Side-chain replacements in a nanobody modelled against a DUF4279 domain-containing protein

The surface covered by the nanobody comprised a group of β-strands and their neighbouring loops on a DUF4279 domain-containing protein from Pseudomonadota. It presented a mixture of basic, acidic, polar and aromatic side chains. Every structure and every effect on binding described here was predicted by computation, and none was measured.

Target sequence: MSYKRSASLTFRGFEVNPEVVQSMVGVDAKLLGEKGSPMKANRSNVWQKSFAKFEIEFADDFPICGMIPALLNHASGLKNLCAIRNRISPEFIEVNLVLPIRSSESQEDGFLEIDTLGELYELRATVGFSFV

Starting nanobody sequence: QVQLQESGGGLVQPGGSLRLSCSASGSIPFNIVLGWYRQALGKQRELVANIYGSGFTEYIDSVKGRFTISRDNAKNMVYLQMNSLKPEDTAVYFCNAVDDDRLDESDEYDYWGQGTQVTVSS

Predicted starting complex, target first:
Amino acid sequence: MSYKRSASLTFRGFEVNPEVVQSMVGVDAKLLGEKGSPMKANRSNVWQKSFAKFEIEFADDFPICGMIPALLNHASGLKNLCAIRNRISPEFIEVNLVLPIRSSESQEDGFLEIDTLGELYELRATVGFSFV
Amino acid sequence: QVQLQESGGGLVQPGGSLRLSCSASGSIPFNIVLGWYRQALGKQRELVANIYGSGFTEYIDSVKGRFTISRDNAKNMVYLQMNSLKPEDTAVYFCNAVDDDRLDESDEYDYWGQGTQVTVSS
Repeated sequence: MSYKRSASLTFRGFEVNPEVVQSMVGVDAKLLGEKGSPMKANRSNVWQKSFAKFEIEFADDFPICGMIPALLNHASGLKNLCAIRNRISPEFIEVNLVLPIRSSESQEDGFLEIDTLGELYELRATVGFSFV
Repeated sequence: QVQLQESGGGLVQPGGSLRLSCSASGSIPFNIVLGWYRQALGKQRELVANIYGSGFTEYIDSVKGRFTISRDNAKNMVYLQMNSLKPEDTAVYFCNAVDDDRLDESDEYDYWGQGTQVTVSS
């Protein structure tokens, strides 16, 4: 398996320099892209929208229900994240969970708590699941 | 592993329309960015459009308002609707799937189709 259990938060489609967004969040971003700057090395084009992505990785046994709360806390907490959203007006905010597929004996079910759903709604973030 | 197969290319008159399709042979995780690129004769391959798992889309300026990227997750399909075609849109069009969650160092998560030719007669 080349994937680990992880969660990411991305702001995309804003006009400020992405390094400013990183400074507002207060932790290093996994990846920053500025509109008009080169994409990754095997692509010859430029980013069409600015973005800032923040990520944490988890141990394989970390509870799925805890991943989003931990991500939001890592990224300075819901109150600050909403303030950042209001200041930079991104086109969208995305939370993504990367969940490696395990054998049937070690595969677990997951859930999101009602408070977590409330936080995503307040932040106006979509959530995606990547089973890898 | 993802295997990508394009279809729908062809010869069309200026002002015409084409719809490109790309089928994927496996499940495409949410974190995978699907896109269309094109390469005109003697030029570098360039992005045309991306679509993210969330439904967010990006386009290069020269195709905005004329091209629409879309996806059908149930069918593992991505589409490029190309309207108001111009001779400068003539190129081989490639479907691409890339893992946006990795630092841009891993080619194992950057999959391409074989390409489909689009020719807009001048």

Residues were numbered sequentially along each chain, without an antibody numbering scheme. Each design was made from, and compared with, the best sequence so far, termed the template. All replacements were in the nanobody, and CDR1, CDR2 and CDR3 denote its complementarity-determining loops.

1. Asp99Ser, in CDR3, lowered predicted affinity. In the starting design, Asp99 formed a hydrogen bond with Tyr3 of the target. Serine can also form hydrogen bonds, but it is shorter and uncharged, and it may have been a poor substitute for the carboxylate. The variant could not be placed reliably on the target, so its contacts were unknown. The starting design remained the template.

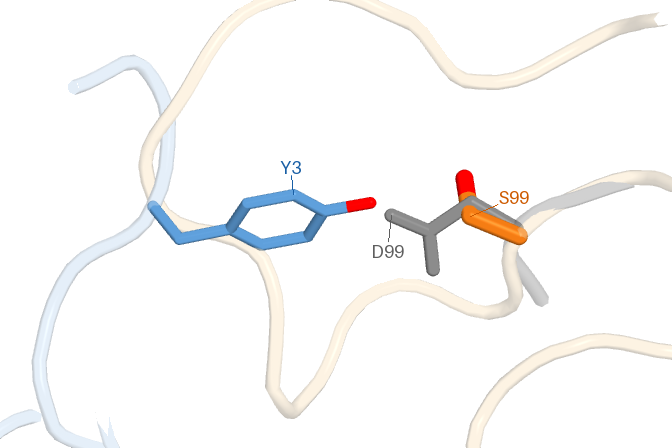
Asp99Ser near target Tyr3, with the variant laid onto the earlier design's pose and the old side chain in gray, the new one in orange and the target in blue. Dashes in these pictures mark polar contacts in a single prediction; a bond that most other predictions lack is treated as absent in the text.

2. Phe30Tyr, in CDR1, was predicted to boost binding. Phe30 lay against target Glu94, Asn96, Gly128 and Ser130, and made a backbone hydrogen bond to Ser130. Tyr30 no longer showed that bond, but it preserved the packing, extended it to Phe129 and formed a hydrogen bond with Glu94. The added hydroxyl probably suited a site where the ring rested on a strand surface beside a carboxylate. This design became the template.

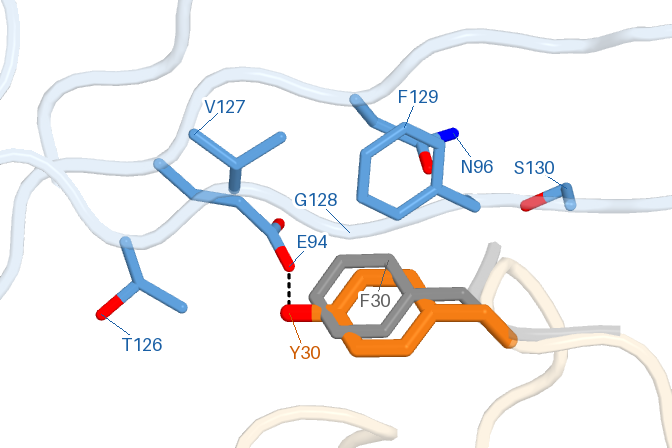
Phe30Tyr with target Glu94, Asn96 and the stretch from Thr126 to Ser130.

3. With Asp99Gln, predicted affinity was much lower. The template's aspartate was hydrogen-bonded to target Tyr3, whereas the glutamine variant yielded no dependable model of the complex. Glutamine is longer than aspartate and neutral. Together with the serine result, this suggested that polarity alone was insufficient at this position, and the replacement was discarded.

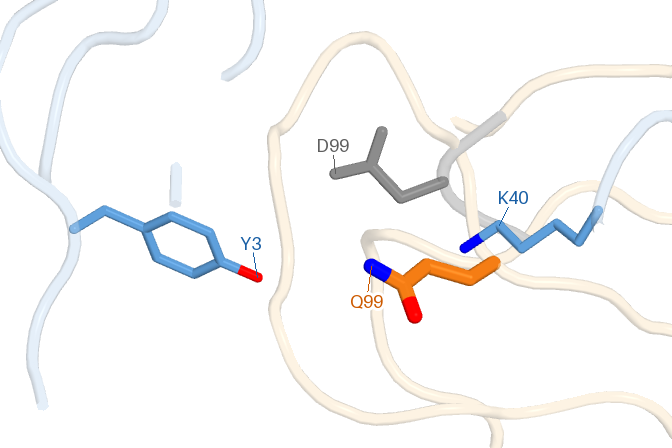
Asp99Gln with target Tyr3 and Lys40.

4. Glu58Gly, in CDR2, underperformed in silico by a wide margin. Glu58 had rested against Gln48 and Lys49 in a target loop, while glycine only grazed Gln48. The nanobody shifted on the target, and packing was lost between its Tyr37, Gln44 and Leu103 and the target's Arg43, Ser44 and Trp47, respectively. The glutamate side chain may therefore have helped to prop the nanobody in position, although the flexibility of glycine could also have contributed. Glu58 was retained.

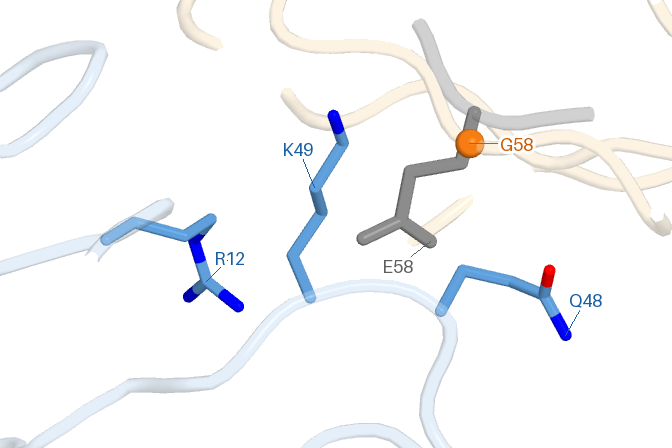
Glu58Gly with target Arg12, Gln48 and Lys49.

5. Asp99Val was predicted to diminish binding sharply. The branched, nonpolar side chain of valine could not reproduce the aspartate's hydrogen bond with target Tyr3, and the position of the variant on the target was uncertain. The result was consistent with a preference for a short acidic residue here. The template was unchanged.

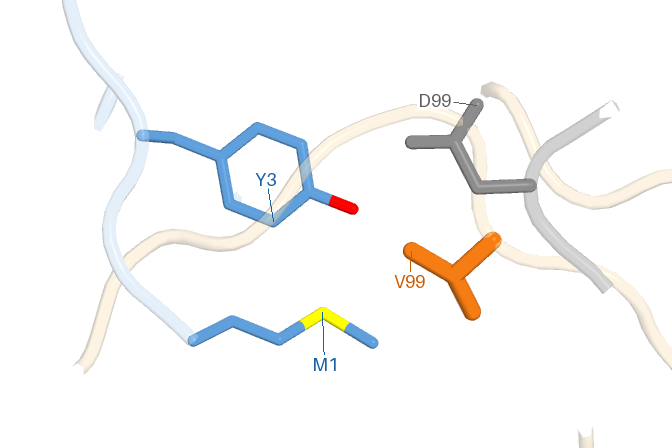
Asp99Val with target Met1 and Tyr3, the variant being laid onto the earlier design's pose.

6. Asn31Ile, in CDR1, gave a large fall in predicted affinity. Asn31 packed against target Ser130 and was hydrogen-bonded to it through both backbone and side chain. Isoleucine is similar in size but has no polar side-chain atoms, and its branching may have hindered the close approach to the target strand. No trustworthy arrangement of the complex was obtained to test this explanation. Asn31 was kept.

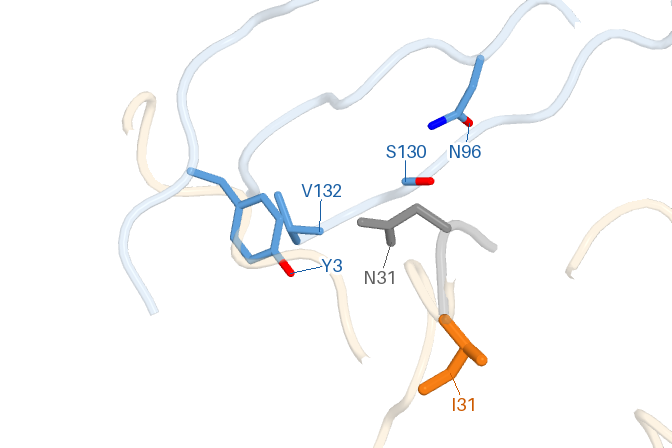
Asn31Ile, laid onto the earlier design's pose, with target Tyr3, Asn96, Ser130 and Val132.

7. The combination of Phe56Tyr in CDR2 with Val98Gln and Asp104Gly in CDR3 outperformed the template in silico. Phe56 had contacted target Arg12, Lys49, Glu91 and Phe92. Tyr56 stayed against Arg12 and Phe92, left Lys49 and formed a hydrogen bond with Glu91. The nanobody's Val98 had made only marginal contact with target Arg43, and Gln98 had no consistent partner. Asp104 had also lacked one, but Gly104 made backbone-to-backbone hydrogen bonds with target Lys40 and Ala41, perhaps because glycine let the loops approach closely. Elsewhere, the nanobody gained a backbone hydrogen bond from Arg45 to target Asn42, along with packing of Ile60 on target Gln48 and of Glu105 on target Leu31. Its Tyr37 and Gln44 lost contacts with target Arg43 and Ser44, respectively. The improvement could not be assigned to any single replacement, and all three passed into the new template.

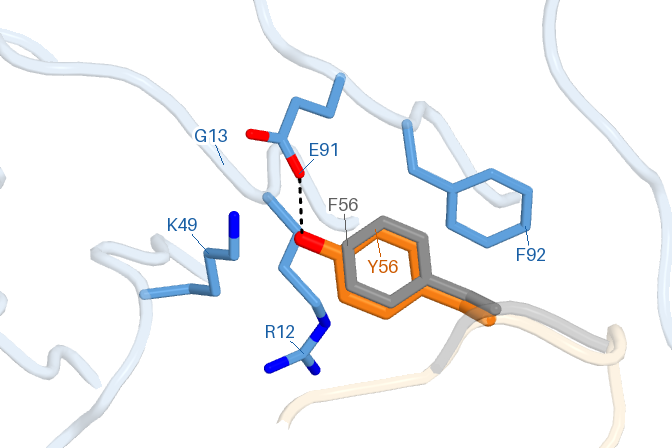
Phe56Tyr with target Arg12, Gly13, Lys49, Glu91 and Phe92.

8. Predicted affinity was higher with Tyr109Asp, in CDR3. Tyr109 had packed against target Met1, whereas Asp109 made no persistent contact with the target. Elsewhere in the loop, Asp101 gained packing against target Lys30. An indirect effect on the shape or charge of CDR3 was possible, but the contacts did not clearly explain the gain. This design became the template.

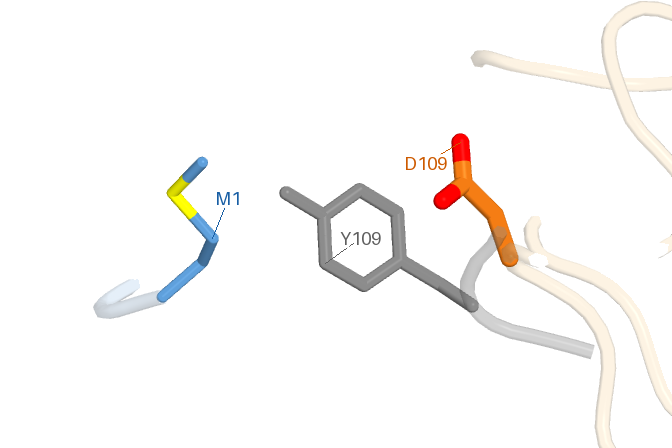
Tyr109Asp with target Met1.

9. Asp99Ala underperformed markedly in silico. The hydrogen bond to target Tyr3 disappeared, and alanine made no lasting contact in its place. Neighbouring residues were also affected: Asp100 lost its salt bridge with target Arg12, and Asp101 lost both its packing on target Lys30 and its salt bridge with target Lys53. Asp99 may thus have helped to organise this acidic stretch of CDR3, which would fit the poor results with serine, glutamine and valine as well. The aspartate was retained.

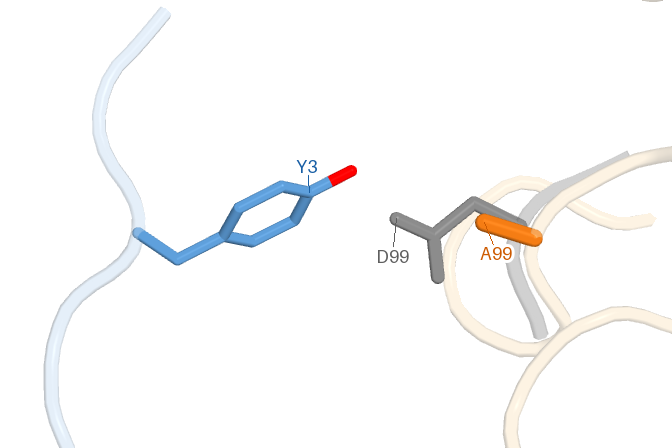
Asp99Ala with target Tyr3.

10. Asp101Tyr, in CDR3, was predicted to diminish binding greatly. Asp101 packed on target Lys30 and formed a salt bridge with target Lys53, although it also lay near the like charge of target Glu55. Tyr101 instead packed on the target's Tyr3 and Val98 and made a backbone hydrogen bond to Lys30. New contacts arose between the nanobody's Leu47, Glu58 and Asp100 and the target's Gln48, Lys49 and Lys53, respectively. However, the backbone hydrogen bonds from Gly104 to target Lys40 and Ala41, and from Arg45 to target Asn42, were lost. Accommodating the bulky ring apparently came at the expense of the fit to that target loop, and the replacement was not kept.

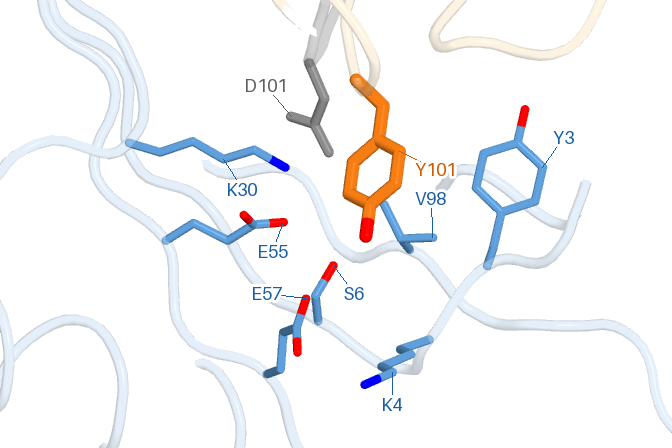
Asp101Tyr with target Tyr3, Lys4, Ser6, Lys30, Glu55, Glu57 and Val98.

11. For Leu103Gly, in CDR3, predicted affinity was far lower. Leu103 supplied hydrophobic packing against target Trp47, while glycine merely brushed the target's Leu31, Met39, Lys40 and Trp47. The nanobody's Asp110 gained a salt bridge with target Lys40, but its Lys64 came close to the similarly charged target Lys49. Contacts of Arg45, Asp100 and Asp101 with target Asn42, Arg12 and Lys30, respectively, were lost. The leucine probably anchored CDR3 in a way that a residue without a side chain could not. It remained in the template.

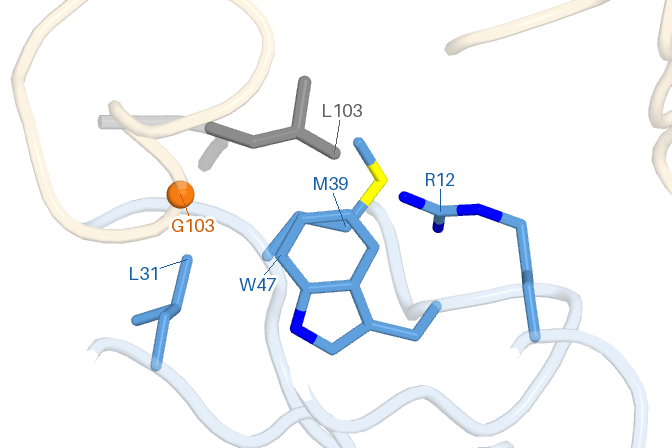
Leu103Gly with target Arg12, Leu31, Met39 and Trp47.

12. Glu105Tyr, in CDR3, fell well below the template in predicted affinity. Glu105 had packed against target Leu31, but the tyrosine variant gave no credible binding arrangement. A rigid ring may have been too bulky beside Gly104, or the negative charge may have mattered on this lysine-rich surface. The contacts did not distinguish these possibilities, and Glu105 was kept.

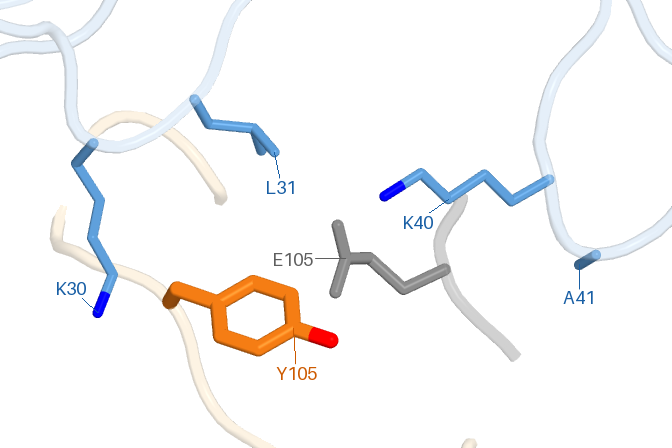
Glu105Tyr, laid onto the earlier design's pose, with target Lys30, Leu31, Lys40 and Ala41.

13. Together, Tyr30Phe, Tyr56Phe and Gly104Tyr underperformed severely in silico. The first two replacements removed the hydroxyls available to target Glu94 and Glu91, and the third put a large ring where the nanobody backbone had paired with target Lys40 and Ala41. The complex could not be modelled with confidence. Because the starting design had adopted a defined pose with both phenylalanines, crowding at position 104 was a plausible cause, but it was not tested alone. None of the three was carried forward.

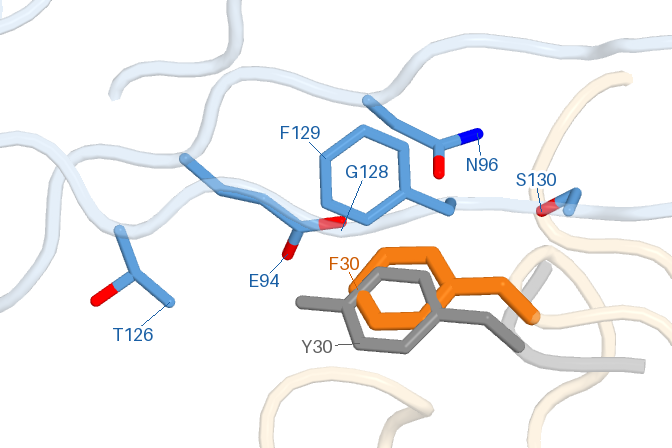
Tyr30Phe with target Glu94, Asn96, Thr126, Gly128, Phe129 and Ser130.

14. Tyr56Asn was predicted to diminish binding. Tyr56 packed on target Arg12 and Phe92 and was hydrogen-bonded to Glu91, whereas asparagine retained only the Phe92 contact. The nanobody's Ser54 also lost its packing on Phe92, and relief of the close approach between Asp100 and target Glu94 did not compensate. The small amide probably lacked both the reach and the flat surface of the aromatic ring. Tyr56 was retained.

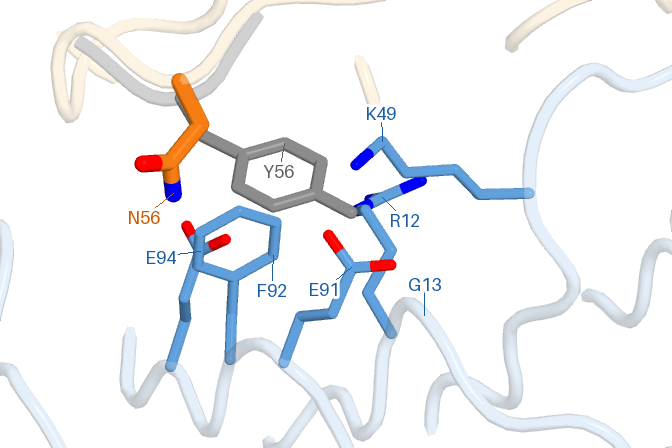
Tyr56Asn with target Arg12, Gly13, Lys49, Glu91, Phe92 and Glu94.

15. Asp101Ser left predicted affinity essentially unchanged. Serine gave up the packing on target Lys30 and the salt bridge with Lys53, but exchanged the like-charge approach to Glu55 for a hydrogen bond. These effects may have cancelled, suggesting that the tyrosine in design 10 had suffered more from its bulk than from the loss of charge. The hydrogen bond between Asp99 and target Tyr3 also disappeared, so that bond alone was unlikely to explain the sensitivity of position 99. The template was kept.

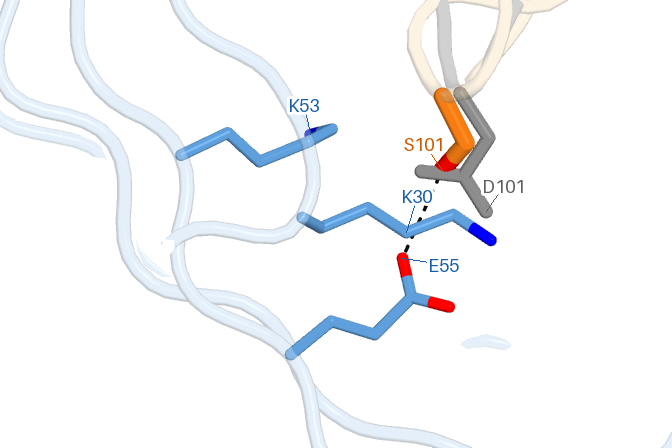
Asp101Ser with target Lys30, Lys53 and Glu55.

The best design overall was design 8, which carried Phe30Tyr, Phe56Tyr, Val98Gln, Asp104Gly and Tyr109Asp. It far outperformed the starting nanobody in silico, and its interface was predicted with confidence.

Final nanobody sequence: QVQLQESGGGLVQPGGSLRLSCSASGSIPYNIVLGWYRQALGKQRELVANIYGSGYTEYIDSVKGRFTISRDNAKNMVYLQMNSLKPEDTAVYFCNAQDDDRLGESDEDDYWGQGTQVTVSS

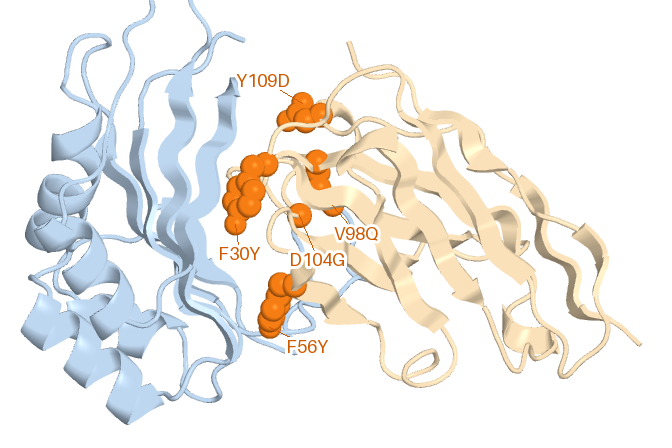
The final complex, with the target in pale blue, the nanobody in pale orange and the side chains that differ from the start as orange spheres.

Against the target's strands, the predictions favored aromatic rings with a hydroxyl for a neighbouring glutamate: Tyr30 beside target Glu94, and Tyr56 on target Arg12 and Phe92 beside Glu91. The hydroxyl's benefit was isolated only at position 30. They also favored a small amide at position 31 for target Ser130, and glutamate over glycine at position 58 against target Gln48.

In CDR3, the predictions favored aspartate at position 99, next to an Asp100 that formed salt bridges with target Arg12 and Lys53. Position 101, between opposite target charges, accepted a small polar residue, either aspartate or serine. Leu103 provided hydrophobic packing on target Trp47 and Glu105 rested on target Leu31. Gly104 paired with the backbone of target Lys40 and Ala41, although it was never tested alone. Aspartate was preferred to tyrosine at position 109 despite having no stable target partner. The changes to avoid, according to the predictions, were replacing Asp99, placing a branched hydrophobic residue at position 31, shrinking the side chains at 56, 58 or 103, and introducing large rings at 101, 105 and possibly 104.